Q: The target is the WXG100 family type VII secretion target from Thermocrispum: MDAIRYAYEDIDQVVAYLKQVAQDIMDEANRLRSSVESSMSDWTGDTADMYYKLSDDLVADLQNNKEWLNQAATILKERADAMYEQDHAGARNMPGA

The starting antibody Fv, numbered sequentially along each chain, is: VH: EVQLVESGGGLVQPGGSLRLSCAASGYTFSRHNIHWVRQAPGKGLEWIGGILTGSGGTIFSPKFKGRFTISADTSKNTAYLQMNSLRAEDTAVYYCARLSNNDALDYWGQGTLVTVSS VL: DIQMTQSPSSLSASVGDRVTITCRASSSEDLLMVHWYQQKPGKAPKLLIYSTSRLQSGVPSRFSGSRSGTDFTLTISSLQPEDFATYYCQQSWLYYTFGQGTKVEIK

Predicted complex (target, then binder):
């Protein structure tokens, strides 16, 4: 049983789950923003402007976090591949087989 | 209206280098990541990599890691693809595209042709 | 890393036909999403379907996307002359891998 292959599957599953959570939060933030925009004429000024900036920043941060998770998974898998190759280098076929 | 415009393509000799630019407009640059995709003549689309425009982090297809780098200048709303040690097989149209919040490439530039030939 | 195998590589069909293009993922991941693009000669690709089945704004409703297991399908319910193009699927799991494309020719 190859523990490194189990680590691969765990990394992928965790990343996929966290990306889905981020997507769900983005969808909810967009729904909330739509509700606020439909009442825009009643809410103006510096406080409203701050809300729009924070809402935009939240969605952008979540999208960047999803991409950051891809980078982290790639790095972790590359390290796992390096460990697998190192562990199996001493087990390669013996001469005369 | 969202617009992406590539530039910097042209003829280059094998072993040479070239930097492509992707000028973005019509949206807040830091809110959407930029990806590069190429297409050799008569061939399909090939994803190269992307940049997180808010932080500068990058992700690459394993095929291109090491020879190509991606950067961005947020003050100019511009992403860059630096290509080094170019080979004949790098001849292609190079596109930049914007990543949507649903991980799809929703807006594309017109492409810029890179020809690697003696 | 998830590979997308697209089929057929080309097809010919008549106006009004139902056309189906399939991309098969190399791994069965429940949260895998696939996007579909149309590319006409000399033009940049255009997003048609995102997140497997959601229609991009401005795309005609004759285009639809679906999934069954590891197979992702683009369907054109009634082919029109302007649908002559090459179609690409793309997964966005960890990388952003394209299928090899399907060229649709109108008879």
């Amino acid at each position: 049983m190859d523990a490194i292959r189990y680590a691969y599957e765990d990394i992928d599953q965790v990343v996929a789950y966290l990306k889905q959570v981020a997507q769900d939060i983005m969808d909810e933030a967009n729904r909330l923003r739509s509700s606020v925009e439909s009442s825009m004429s009643d809410w103006t000024g510096d406080t409203a402007d701050m809300y729009y900036k924070l809402s935009d920043d939240l969605v952008a941060d979540l999208q960047n976090n999803k991409e950051w998770l891809n980078q982290a998974a790639t790095i972790l898998k590359e390290r796992a591949d390096a460990m697998y190759e190192q562990d199996h280098a001493g087990a390669r076929n013996m001469p005369g087989a | 209206e969202v617009q992406l415009v590539e530039s910097g393509g042209g003829l280059v000799q094998p072993g040479g280098s070239l930097r492509l630019s992707c000028a973005a407009s019509g949206y807040t640059f830091s809110r959407h990541n930029i990806h590069w995709v190429r297409q050799a003549p008569g061939k399909g689309l090939e994803w190269i990599g992307g940049i997180l425009t808010g932080s500068g982090g990058t992700i690459f297809s394993p095929k291109f890691k090491g020879r190509f780098t991606i950067s961005a200048d947020t003050s100019k709303n511009t992403a860059y693809l630096q290509m080094n040690s170019l080979r004949a097989e790098d001849t292609a149209v190079y596109y930049c595209a914007r990543l949507s919040n649903n991980d799809a490439l929703d807006y594309w530039g017109q492409g810029t042709l890179v020809t690697v030939s003696s | 890393d998830i590979q997308m195998t697209q089929s057929p590589s080309s097809l010919s069909a008549s106006v009004g036909d139902r056309v189906t293009i399939t991309c098969r993922a190399s791994s069965s991941e429940d949260l895998l999403m696939v996007h579909w693009y149309q590319q006409k000669p000399g033009k940049a690709p255009k997003l048609l379907i995102y997140s497997t089945s959601r229609l991009q704004s401005g795309v005609p409703s004759r285009f639809s996307g679906s999934r069954s297991g590891t197979d992702f399908t683009l369907t054109i319910s009634s082919l029109q002359p302007e649908d002559f193009a090459t179609y690409y699927c793309q997964q966005s799991w960890l990388y952003y891998t394209f299928g090899q494309g399907t060229k649709v020719e109108i008879k």

A: Every structure and binding change here is a computational prediction, not an observation.

Q: What comes of VH G57T in CDR-H2, with S100D and N101L in CDR-H3?

A: Computed binding goes up sharply, making this the baseline. The start has no reliable pose. Now VH L101 lies against target M26, A29 and Q63, its backbone hydrogen-bonding to K66. VH T57 meets target Q71, while VH D100 only grazes the surface. Leucine plausibly suits the greasy methionine and alanine, though no swap is isolated.

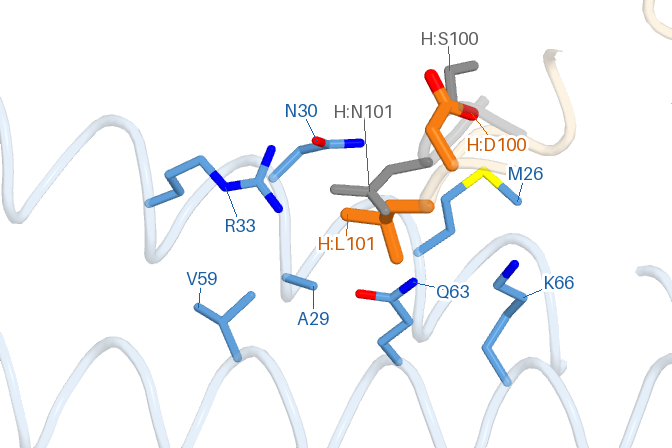
VH N101L and S100D near target M26, A29, Q63 and K66, with old side chains gray, new ones orange and target residues blue. These views use one predicted model apiece and draw its polar contacts as dashes; the text counts only contacts that most of the models share.

Q: And VH D100E and L101W with VL Y95F?

A: This scores far below the baseline, with no dependable pose. Tryptophan may overfill the leucine's site, and phenylalanine lacks the hydroxyl that likely links VL Y95 to target E78.

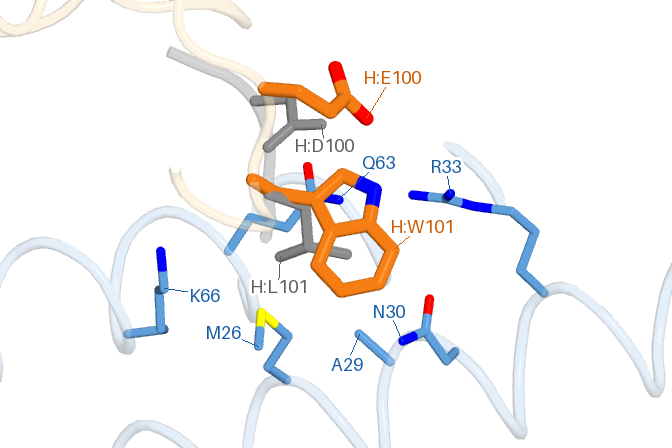
VH L101W and D100E near target M26, A29, N30 and Q63.

Q: What about VH R31P in CDR-H1, with L52F in CDR-H2?

A: The modelled interface deteriorates badly, leaving no trustworthy pose. VH R31 offers a salt bridge to target D57 and a backbone hydrogen bond to Q63; proline removes the charge and may distort the loop. Phenylalanine might also crowd target E67 and Q71, which leucine only brushes.

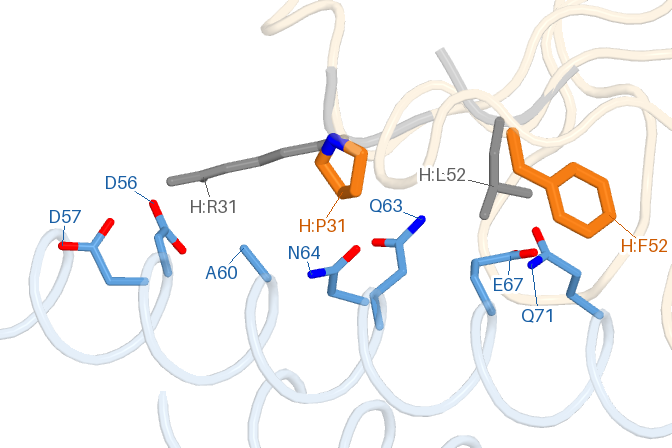
VH R31P and L52F, overlaid on the earlier pose, near target D57, Q63, E67 and Q71.

Q: How do VH N33F, T57L and L99W fare?

A: Computed binding goes down steeply, and the pose becomes uncertain. VH N33 hydrogen-bonds to target E67, which phenylalanine's ring cannot do, and VH L99 sits near the same glutamate. Large aromatics may fit poorly there.

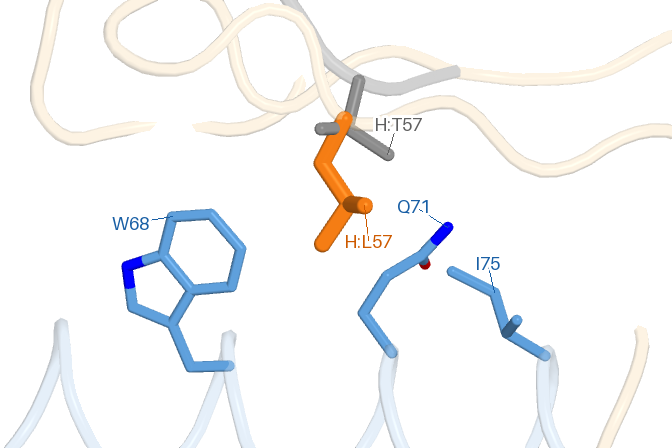
VH T57L near target W68, Q71 and I75.

Q: What happens with VH N33D and G54I?

A: The modelled interface improves, giving a new baseline. VH I54 reaches lightly to target N64, where glycine has no steady contact, and VL Y95 settles against target E78. VH D33 trades a hydrogen bond for packing on target E67, despite their like charges. The contacts don't readily explain the gain.

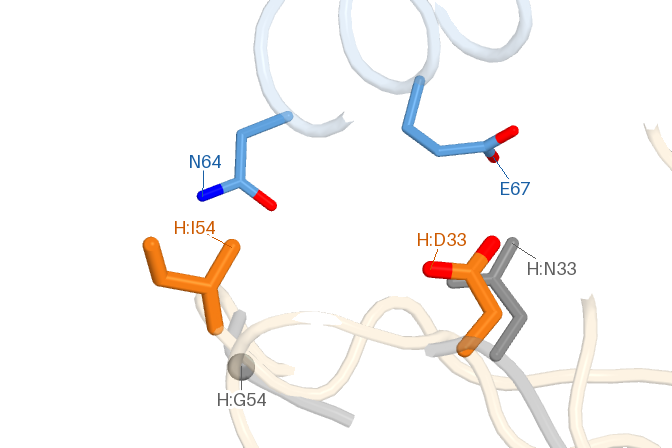
VH N33D and G54I near target N64 and E67.

Q: And VH D33K with I59V?

A: The variant scores well below the baseline, although VH K33 forms a salt bridge with target E67. Valine loosens VH I59's packing on target T74, and the backbone bond from VH R31 to target Q63 disappears. Pairing opposite charges doesn't guarantee a better fit.

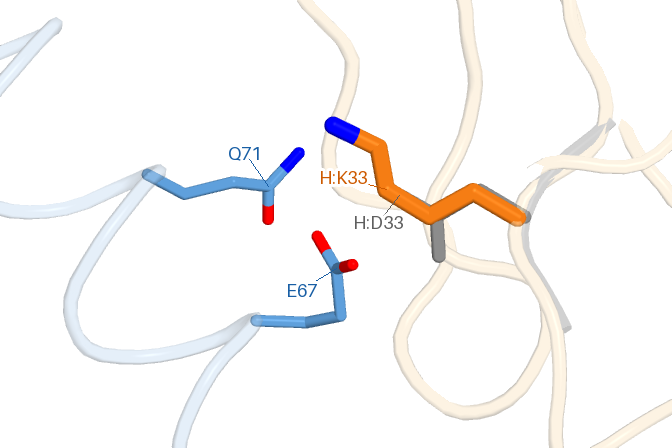
VH D33K near target E67 and Q71.

Q: What do VH I54W and L99M do?

A: Computed binding goes down. VH W54 hydrogen-bonds to target N64 and leans on W68, while VH M99 remains peripheral. But hydrogen bonds from VH R31 and H32 to target Q63, and from VH D103 to target N70, vanish. The bulky ring may shift the binder.

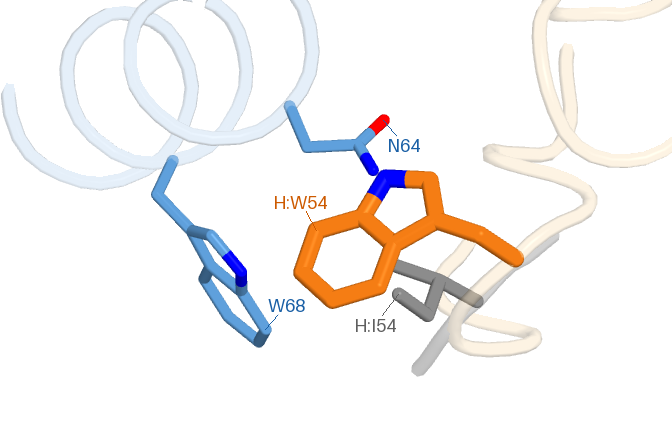
VH I54W near target N64 and W68.

Q: How about VH R31H and G50H?

A: This scores above the baseline and replaces it. VH H31 gives up the salt bridge to target D57 but keeps its contact with A60 and backbone bond to Q63. VH H50 adds a ring against target Q71, which VH I59 now also meets. Fuller packing there may outweigh the lost charge pair.

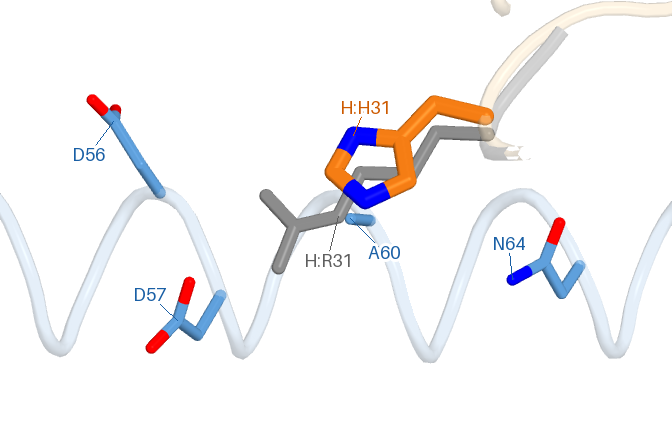
VH R31H near target D56, D57, A60 and N64.

Q: And VH L52P with D103S?

A: Computed binding goes down heavily, with no credible pose. VH L52 rests on target E67 and Q71, and VH D103 makes a salt bridge to target K66 and a hydrogen bond to N70. Proline may bend CDR-H2, and serine cannot supply the charge.

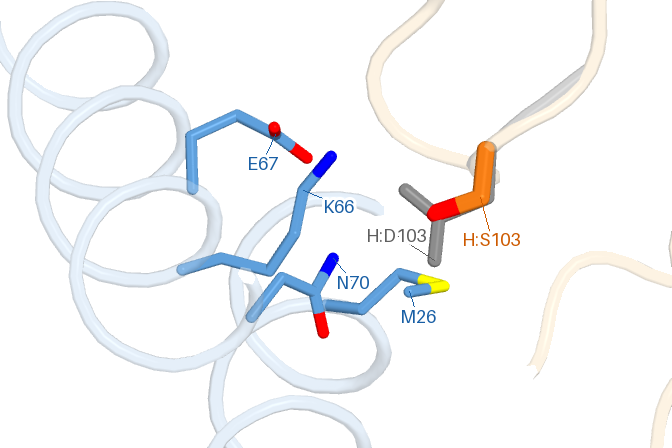
VH D103S, overlaid on the earlier pose, near target K66, E67 and N70.

Q: What follows from VH T57L with VL W93F in CDR-L3?

A: Computed binding holds about steady, so the baseline stays. VH L57 adds target W68 to its Q71 contact. VL F93 keeps tryptophan's packing and backbone bond to target K19, though VL L94 loses packing on target T74. This points toward N33F or L99W in the earlier variant containing T57L.

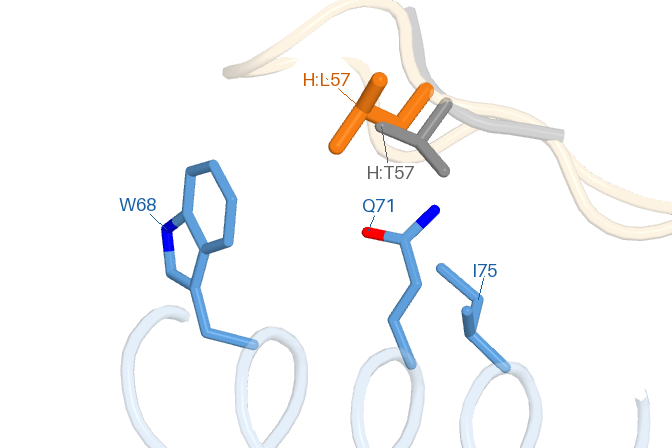
VH T57L near target W68, Q71 and I75.

Q: What about VH S30G and H31A with VL S92E?

A: It scores about level, and the baseline stands. VH A31 retains histidine's contacts with target A60 and Q63, suggesting the backbone matters most here. VH G30 gains a backbone bond to target N64, while VL E92, like serine, only skims target K19.

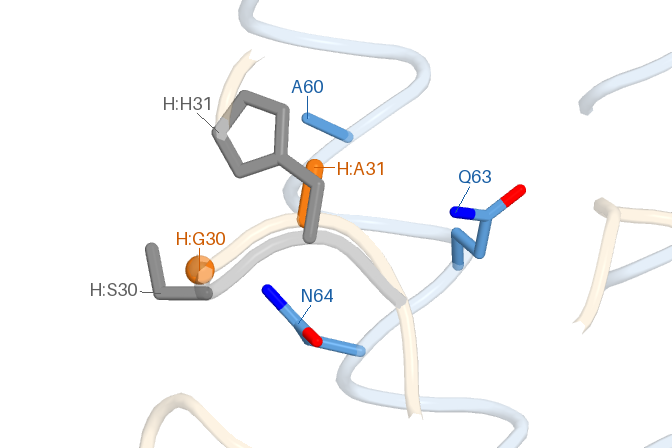
VH H31A and S30G near target A60, Q63 and N64.

Q: And VH L101N with VL W93F?

A: The modelled interface deteriorates. Asparagine hydrogen-bonds to target N30 and the M26 backbone but gives up leucine's packing on M26, A29 and N30. VL F93 again keeps its target K19 contacts and appears tolerated in the earlier pairing, so losing the hydrophobic leucine is the likelier cause.

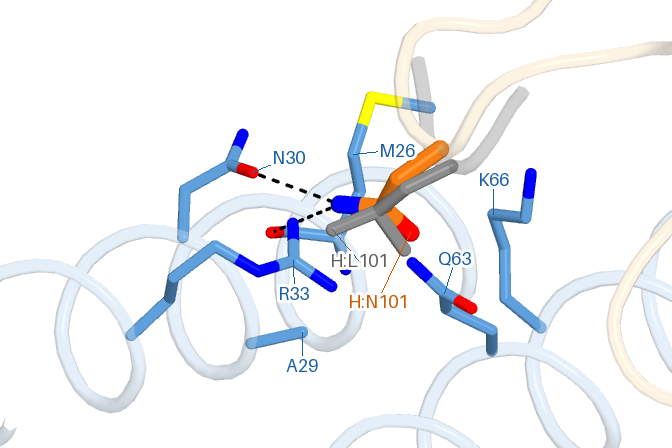
VH L101N near target M26, A29, N30 and Q63.

Q: How do VL L31K in CDR-L1 and L94E fare?

A: Computed binding goes down markedly. VL K31 stays on target Q20 and adds a hydrogen bond. But VL L94 nestles among target V15, K19, A73, T74 and K77, whereas glutamate makes no lasting contact. Despite its lysines, this patch seems to favor a hydrophobic side chain.

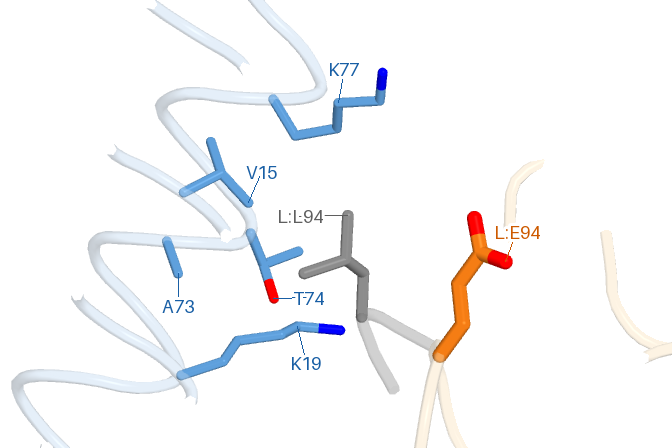
VL L94E near target V15, K19, A73, T74 and K77.

Q: What of VL R54S, W93Y and Y96R?

A: Computed binding is essentially unchanged, as is the baseline. VL Y93 preserves the target K19 contacts. VL position 54, in CDR-L2, stays off the target, and VL R96 gives up only faint contacts with target E67 and N70.

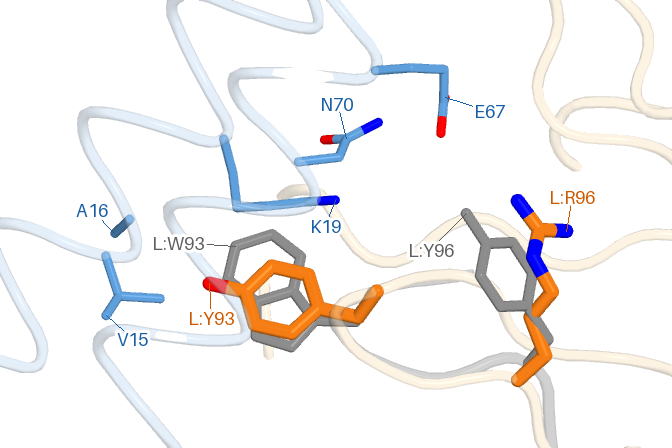
VL W93Y and Y96R near target K19, E67 and N70.

Q: And VH T57S, L101Q and N102A?

A: The modelled interface deteriorates severely. VH S57 and Q101 gain hydrogen bonds to target Q71 and Q63, respectively. However, glutamine loses leucine's packing on target A29 and N30, and alanine drops VH N102's contact with target M26 and hydrogen bond to N30. CDR-H3 probably needs that close fit.

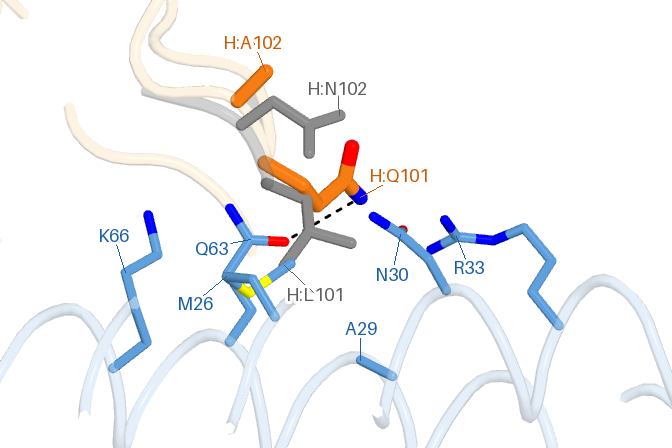
VH L101Q and N102A near target M26, A29, N30 and Q63.

Q: Which design comes out best?

A: The one carrying VH R31H, N33D, G50H, G54I, G57T, S100D and N101L, with VL unchanged. Its predicted binding is far above the start's, with moderate confidence in the interface: VH: EVQLVESGGGLVQPGGSLRLSCAASGYTFSHHDIHWVRQAPGKGLEWIGHILTISGTTIFSPKFKGRFTISADTSKNTAYLQMNSLRAEDTAVYYCARLDLNDALDYWGQGTLVTVSS VL: DIQMTQSPSSLSASVGDRVTITCRASSSEDLLMVHWYQQKPGKAPKLLIYSTSRLQSGVPSRFSGSRSGTDFTLTISSLQPEDFATYYCQQSWLYYTFGQGTKVEIK

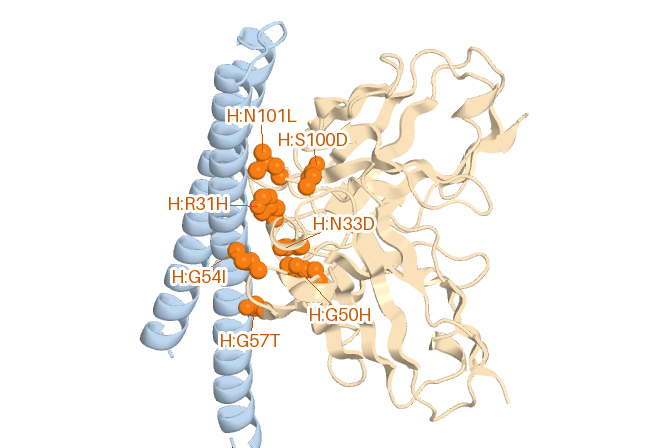
The final complex, target pale blue and binder pale orange, with side chains changed from the start as orange spheres.

Q: What does this target want from a binder?

A: The predictions favor leucines on two patches of its helices: VH L101 at target M26 and A29, and VL L94 at target V15 and A73. They favor polar support from VH N102 to target N30, VH D103 to target K66 and N70, VH H32 to target Q63, and VL Y95 to target E78. VH H50, L52 and I59 supply packing around target Q71. VL 93 accepts any aromatic tried, and VH 31 accepts histidine or alanine.

Since the swaps come in groups, the cautions are inferences: avoid polar replacements for the two leucines, prolines at VH 31 or 52, and large aromatics at VH 33, 54, 99 or 101. An added hydrogen bond or salt bridge does not appear to repay lost packing.